# Fitting a minibinder to a helix of PRKCSH

How can a small protein grip an exposed helix whose nonpolar side chains run between charged ones? It must cover the greasy surface without stranding charges away from water or a partner. That is the problem posed by this site on PRKCSH, the beta subunit of glucosidase II. All structures here are predicted, and every outcome is computed from them rather than measured.

Target sequence: MPPYDEATQALIDVAQNARDQFEEAEKSLKEMEESIRSLEKEISFDFGPLGEFAYLYGQCYELTNNEYIYRLCLFNRVSQKPKHGGSETNLGTWGSWAGPEDQKFSVMKYEHGTGCWQGPNRSTTVSV

Starting binder, 67 residues: NKEIKKVIKEFDERQEKYEKREIKGVKIAEKIGSPELLEKVIEAYFKVFEAKDKLLEAIIKEIEAQN

The two are predicted to dock like this:
Amino acid sequence: MPPYDEATQALIDVAQNARDQFEEAEKSLKEMEESIRSLEKEISFDFGPLGEFAYLYGQCYELTNNEYIYRLCLFNRVSQKPKHGGSETNLGTWGSWAGPEDQKFSVMKYEHGTGCWQGPNRSTTVSV
Amino acid sequence: NKEIKKVIKEFDERQEKYEKREIKGVKIAEKIGSPELLEKVIEAYFKVFEAKDKLLEAIIKEIEAQN
């Protein structure tokens, strides 16, 4: 191996150390970005400030009248189908909490639907 | 020096990519509503910018010493 003089070798070592420090900073940044995206995904369902509604995700409830079976899957969709056969109709997909400012979590809004499990109302109240 | 100009151009391109990523990260932290998280995002990018600038300076000095 050809030797470098002491001044040149010192600059090479400084450059290598700077490379190592940059790689460590970039690794820390990528870990931070992954954490942020994970947090964004969790809040996209808006399970409340303490996550208190997360246990409701994926739970489905049915209500049957003389003509239709209505199905509400929380944080997913609301649908209906004829009681005696026929195709299922999407009555709305989870949108957002739509309660008043001081009671935001009093109303769930499912979009693109016209029905709800208790009649033609577009909103649903969920007990906290 | 043509080699040095090439390295500077590469690092300028890296800077622009990091700045775009920072804007997205800041918007997400604001959506989450955590002042502590926003501060951590800004600090993490500042540390990367600082380390990138030091690396660029060190590479330039290394090139000059070997030429």

Two binder helices meet the target. Helix 1 covers target residues from Phe22 to Ile43, and helix 2 runs back from target Ile36 to Ile12. Below, residues belong to the binder unless assigned to the target.

## Candidate 1

Problem: How does p.Val48Ile + p.Lys54Asp + p.Ala65Trp, all in helix 2, compare with the start?

Solution: It scores far below and is discarded. Ile48 adds target Phe22 and Glu26 to valine's contacts, Asp54 remains peripheral, and Trp65 hydrogen-bonds to target Thr8. However, Val41 loses target Ile36 and Glu62 loses target Ile12, suggesting that added bulk disturbs how the helix sits.

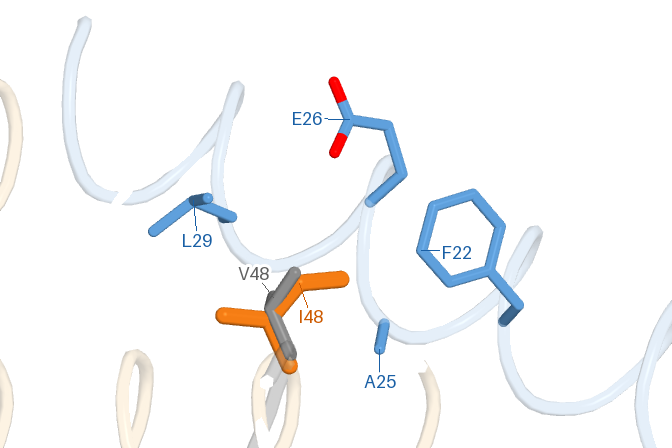
p.Val48Ile, with the old side chain gray, the new one orange, and target Phe22, Ala25, Glu26 and Leu29 blue. In every panel, a dashed line is a polar contact in that particular model; a bond that most other predictions lack is treated as absent in the text.

## Candidate 2

Problem: What does p.Gly25Asn + p.Ala44Lys + p.Ile59Glu do to the starting design?

Solution: The candidate scores above it, and all three mutations are kept. Each recruits a nearly idle position. In helix 1, Asn25 hydrogen-bonds to target Glu33. In helix 2, Lys44 lies against target Met32 and hydrogen-bonds to target Ser28, while Glu59 forms a salt bridge with target Arg19. These matches plausibly outweigh Lys31's lost bridge to target Glu40.

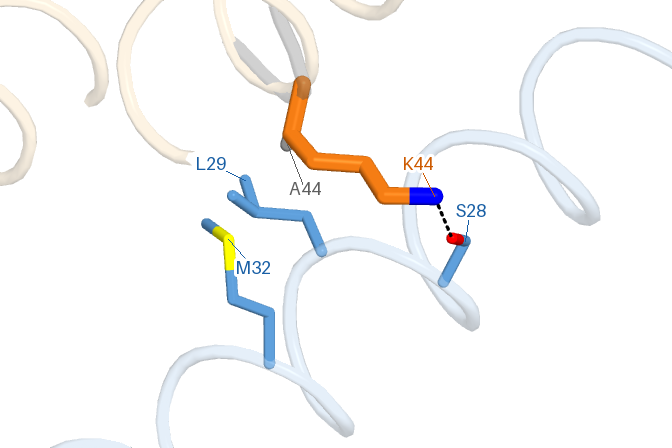
p.Ala44Lys beside target Ser28, Leu29 and Met32.

## Candidate 3

Problem: Where does p.Ile32Leu + p.Ala58Pro + p.Glu62Asp fall against the best design so far?

Solution: It scores far below. The binder adopts another pose, with residue 32 leaving target Leu39 and Ile43 for target Phe47 and Ala54. Asp62 still pairs with target Arg19 but loses glutamate's packing. Proline, lacking a backbone hydrogen-bond donor, may distort helix 2.

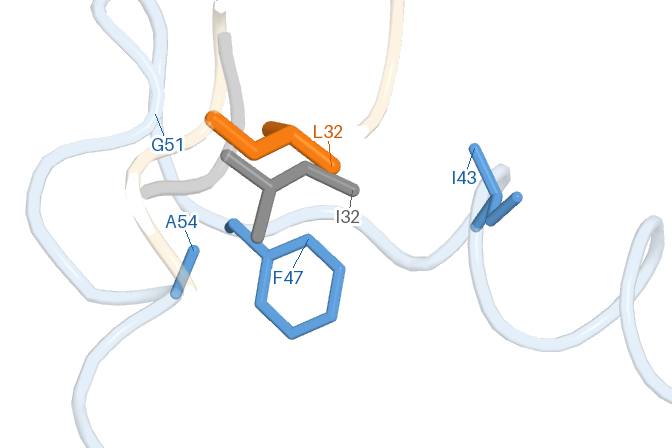
p.Ile32Leu near target Ile43, Phe47 and Ala54, with the old binder laid onto the new pose.

## Candidate 4

Problem: What follows from p.Val41Arg + p.Ala58Val + p.Gln66Asp in helix 2?

Solution: This scores far below candidate 2. No reliable arrangement is predicted, so there are no new contacts to interpret. Previously Val41 rested on target Met32 and Ala58 on target Ala15, nonpolar spots that may not accommodate larger residues.

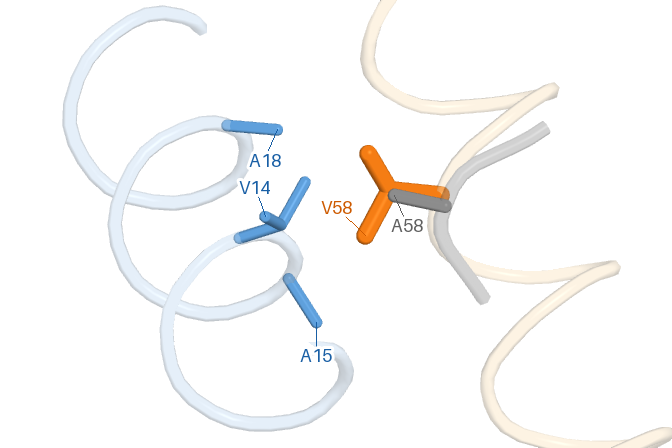
p.Ala58Val with target Val14, Ala15 and Ala18.

## Candidate 5

Problem: How does helix 2 respond to p.Leu37Val + p.Ile42Leu + p.Gln66Leu?

Solution: The result scores above candidate 2 and becomes the best design so far. Where Gln66 only grazed the surface, Leu66 settles against target Tyr4 and Ile12, probably adding a hydrophobic anchor. Val37 keeps target Ile36, and residue 42 stays outside the interface. Lys31 also regains its bridge to target Glu40, so the credit may be shared.

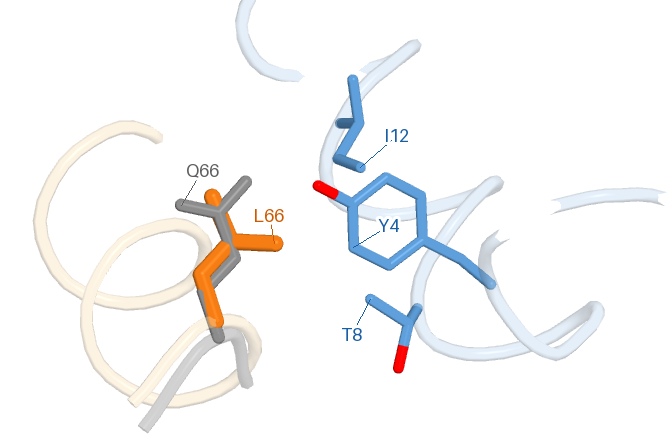
p.Gln66Leu beside target Tyr4, Thr8 and Ile12.

## Candidate 6

Problem: What is the effect of p.Arg21Tyr + p.Asn25Val + p.Val37Phe?

Solution: The design scores far below candidate 5. Target Glu33 loses two helix 1 partners, the Arg21 salt bridge and the Asn25 hydrogen bond. Val25 and Phe37 both touch target Ile36, but that packing apparently cannot compensate for a poorly partnered carboxylate.

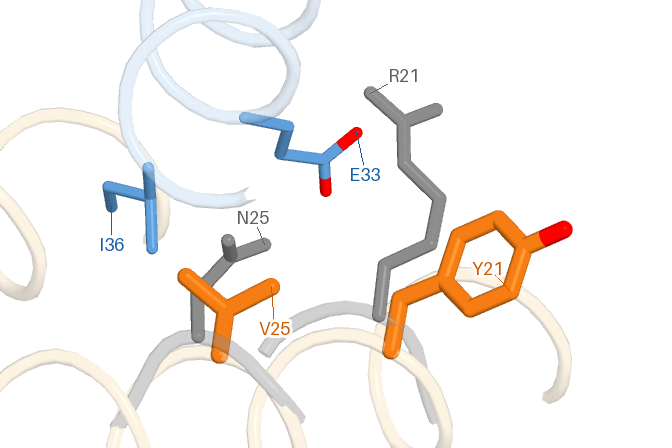
p.Arg21Tyr + p.Asn25Val near target Glu33 and Ile36, with the old binder laid onto the new pose.

## Candidate 7

Problem: How does p.Arg14Leu + p.Lys52Leu + p.Lys61Gly fare?

Solution: It scores about level with candidate 5, which stays. Leu14 brushes target Phe22 as arginine did, and Leu52 preserves lysine's contact with that ring, suggesting that carbon rather than charge matters there. Gly61 largely releases target Leu11, which Ala65 picks up.

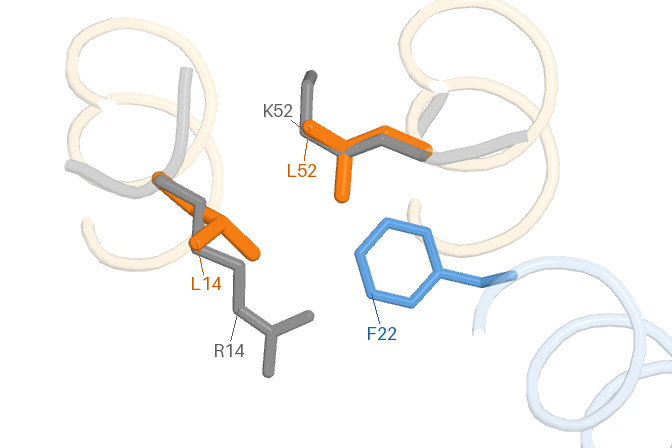
p.Arg14Leu + p.Lys52Leu around target Phe22.

## Candidate 8

Problem: What happens with p.Tyr18Asp + p.Glu62Gly + p.Ala65Val?

Solution: It scores far below candidate 5, and its placement is uncertain. In helix 1, Tyr18 had covered target Phe22 and Leu29 and hydrogen-bonded to target Glu26. In helix 2, Glu62 had engaged target Ile12, Ala15 and Arg19. Removing both plausibly costs two separate anchors.

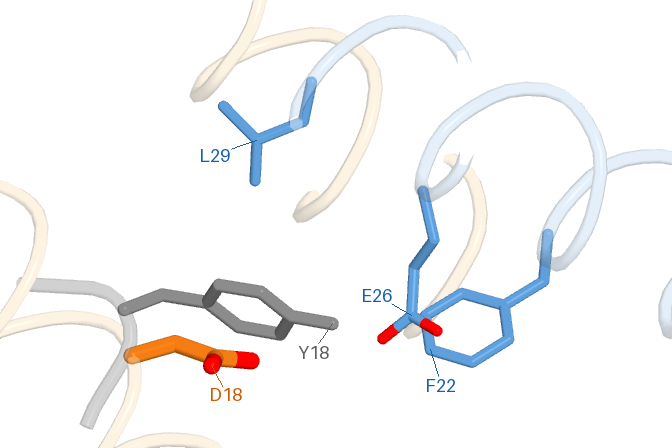
p.Tyr18Asp with target Phe22, Glu26 and Leu29.

## Candidate 9

Problem: Where does p.Ile28Asp + p.Lys31Leu + p.Leu55Val land?

Solution: It scores below candidate 5. Asp28 gives up target Ile36 and puts negative charge beside target Glu40, just as Leu31 removes the bridge to that acid. Val55 retains leucine's partners, so electrostatics along helix 1 is the likelier explanation.

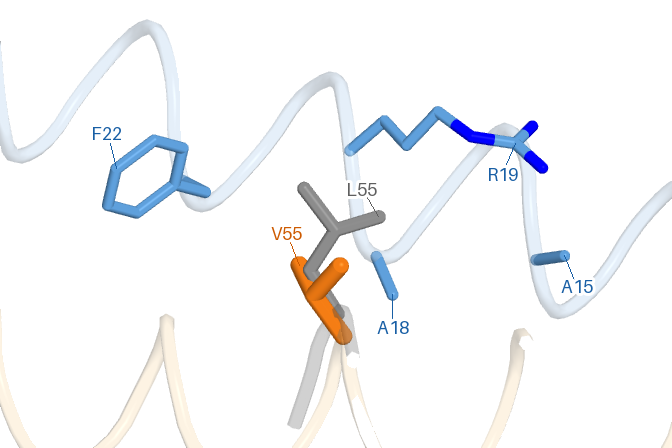
p.Leu55Val among target Ala15, Ala18, Arg19 and Phe22.

## Candidate 10

Problem: What comes of p.Tyr45Asp + p.Leu55Tyr + p.Ala58Met in helix 2?

Solution: The combination scores far below candidate 5. Asp45 abandons tyrosine's contacts with target Met32 and Glu33 and scarcely reaches target Leu29. Residue 55 loses target Ala18 to Met58. Large side chains facing the target's alanines may hold the helices apart.

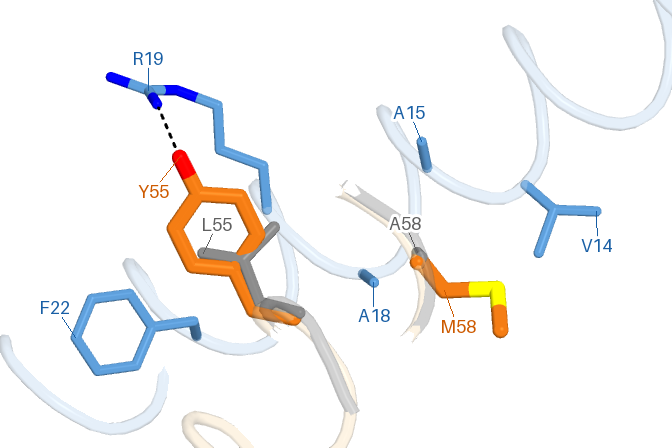
p.Leu55Tyr + p.Ala58Met near target Ala15, Ala18 and Phe22, with the old binder laid onto the new pose.

## Candidate 11

Problem: How does p.Ile28Val + p.Lys31Glu + p.Val41Tyr compare with the best design so far?

Solution: It scores below. Val28 keeps isoleucine's partners, but Glu31 cannot bridge to target Glu40. Tyr41 spreads over target Leu29, Met32 and Glu33 while Tyr45 loses all three, so the new ring seems to displace its neighbour rather than add coverage.

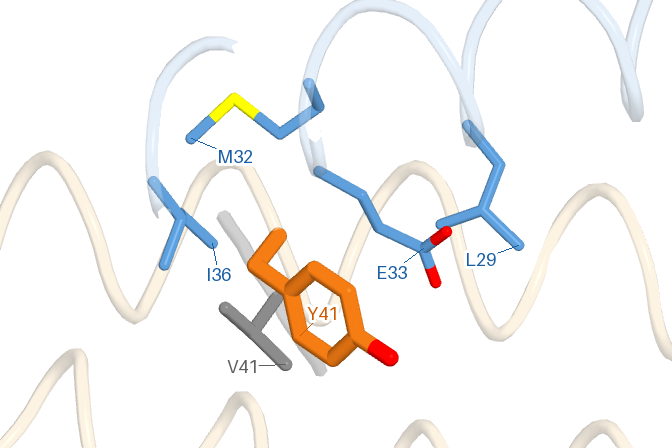
p.Val41Tyr against target Leu29, Met32, Glu33 and Ile36.

## Candidate 12

Problem: What does p.Glu59Asp + p.Lys61Pro + p.Leu66Phe do near the end of helix 2?

Solution: This candidate scores far below candidate 5. The contacts do not explain why: all three positions keep their partners, and Phe66 adds target Thr8. Since glycine was tolerated at position 61, backbone strain from proline is a reasonable suspicion.

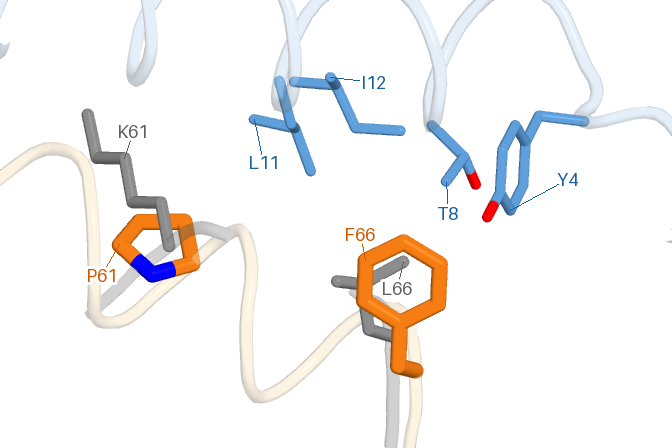
p.Lys61Pro + p.Leu66Phe with target Tyr4, Thr8, Leu11 and Ile12.

## Candidate 13

Problem: What results from p.Tyr18Trp + p.Ile32Met + p.Glu62Met?

Solution: Against candidate 5, it scores far below. Trp18 holds target Phe22 but loses target Glu26 and Leu29, and Met32 slips off target Leu39 and Ile43. Met62 preserves glutamate's packing without the bridge to target Arg19. Hydrophobicity alone seems a poor substitute for matched shape and polarity.

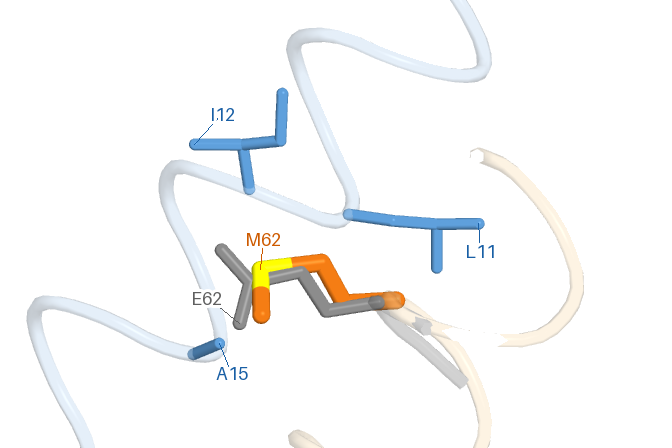
p.Glu62Met near target Leu11, Ile12 and Ala15, with the old binder laid onto the new pose.

## Candidate 14

Problem: How does p.Ile28Arg + p.Glu39Ala + p.Tyr45His fare?

Solution: It scores above candidate 5, and all three mutations carry forward. In helix 1, Arg28 keeps the packing against target Ile36 and takes over the bridge to target Glu40 from Lys31, a natural role for a carbon chain with a charged tip. In helix 2, His45 retains only target Leu29, and position 39 makes no lasting contact. Removing Glu39 might suit this acidic target, but no mutation is isolated.

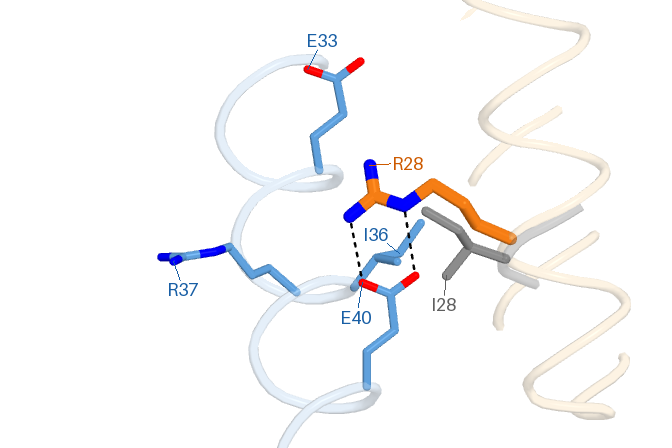
p.Ile28Arg beside target Glu33, Ile36, Arg37 and Glu40.

## Candidate 15

Problem: Where does p.Tyr18Arg + p.Lys44Ala + p.Glu62Gln stand?

Solution: It scores far below candidate 14, with no dependable pose. The mutations remove the ring that lay on target Phe22, the amine that reached target Ser28 and the charge that paired with target Arg19. Any of these losses could contribute.

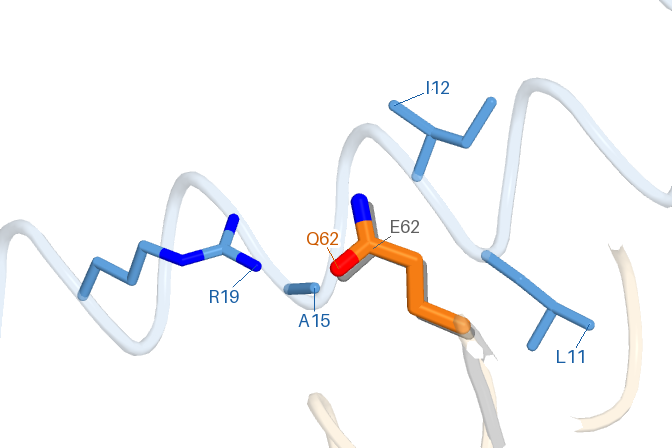
p.Glu62Gln near target Ile12, Ala15 and Arg19, with the variant laid onto the earlier pose.

## Candidate 16

Problem: What is the effect of p.Leu55Ile + p.Ala58Asp + p.Glu62Asp along helix 2?

Solution: The design scores far below candidate 14 and cannot be placed with confidence. The original residues covered target Ile12, Ala15, Ala18, Arg19 and Phe22. Asp58 would probably press a charge against a nonpolar patch, while Asp62 offers less reach than glutamate.

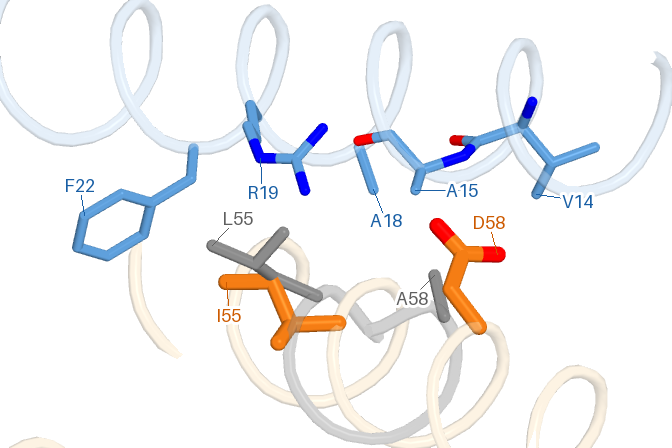
p.Leu55Ile + p.Ala58Asp near target Ala15, Ala18 and Phe22, with the variant laid onto the earlier pose.

## Candidate 17

Problem: What happens with p.Asn25Asp + p.Arg28Ile + p.Lys61Ala?

Solution: It scores roughly even with candidate 14 and is not adopted. Asp25 trades a hydrogen bond for like charge beside target Glu33, and position 61 stays marginal. Ile28 cannot bridge to target Glu40, but Lys31 resumes that role, which may cushion the change.

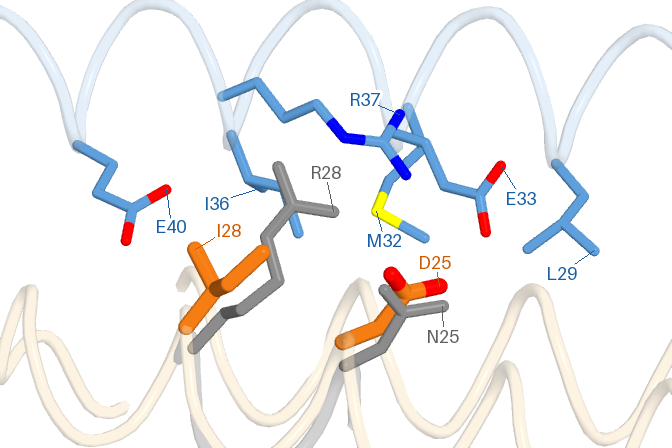
p.Asn25Asp + p.Arg28Ile with target Glu33, Ile36 and Glu40.

## Candidate 18

Problem: How does p.Arg14Met + p.Asn25Asp + p.Lys47Glu compare with the best design so far?

Solution: The two score about the same, so candidate 14 stays. Met14 makes fuller contact with target Phe22 than arginine did, while position 47 still only skims target Ala25. Asp25 again sits near target Glu33, so that repulsion appears small or offset.

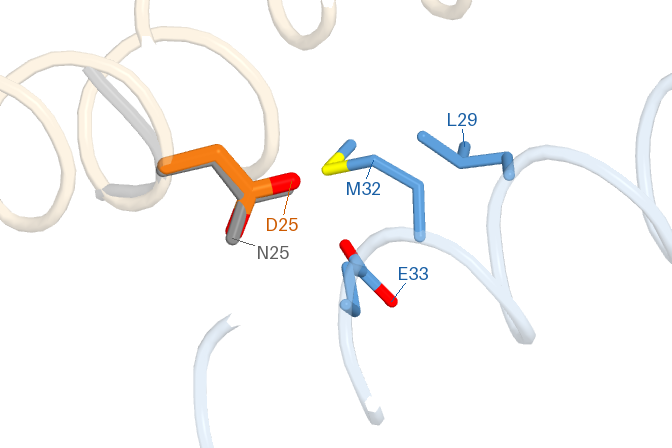
p.Asn25Asp beside target Leu29, Met32 and Glu33.

## What the target asks of a binder

Candidate 14, which includes the mutations of candidates 2 and 5, is the best overall. It scores far above the start, with a confidently predicted interface.

Final sequence: NKEIKKVIKEFDERQEKYEKREIKNVKRAEKIGSPEVLAKVLEKHFKVFEAKDKLLEAEIKEIEALN

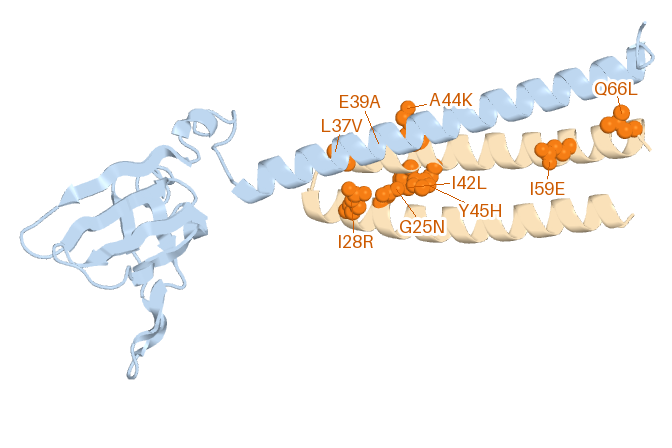
The final complex, with the target pale blue, the binder pale orange and side chains that differ from the start as orange spheres.

The predictions favor a strip of modestly sized nonpolar residues: Ile32, Val37, Val41, Val48, Ala51, Leu55 and Ala58, extended by Leu66 against target Tyr4 and Ile12.

Alongside it, they favor side chains that both pack and make polar bonds. Tyr18 serves target Phe22, Glu26 and Leu29, and Lys44 serves target Ser28 and Met32. Glu62 lies on target Ile12 and Ala15 and joins Glu59 at target Arg19. The target's acids call for positive partners: Arg21 for target Glu26 and Glu33, and Arg28 or Lys31 for target Glu40. Positions 14, 47 and 52 appear more permissive.

The predictions disfavor proline within helix 2, bulk at position 41, bulk or charge at 58, and leaving target Glu33 or Glu40 without a positive partner. Every candidate replacing Tyr18, Leu55, Ala58 or Glu62 scores below its parent. Those mutations always come with others, so individual blame is an inference, but the predictions favor keeping all four.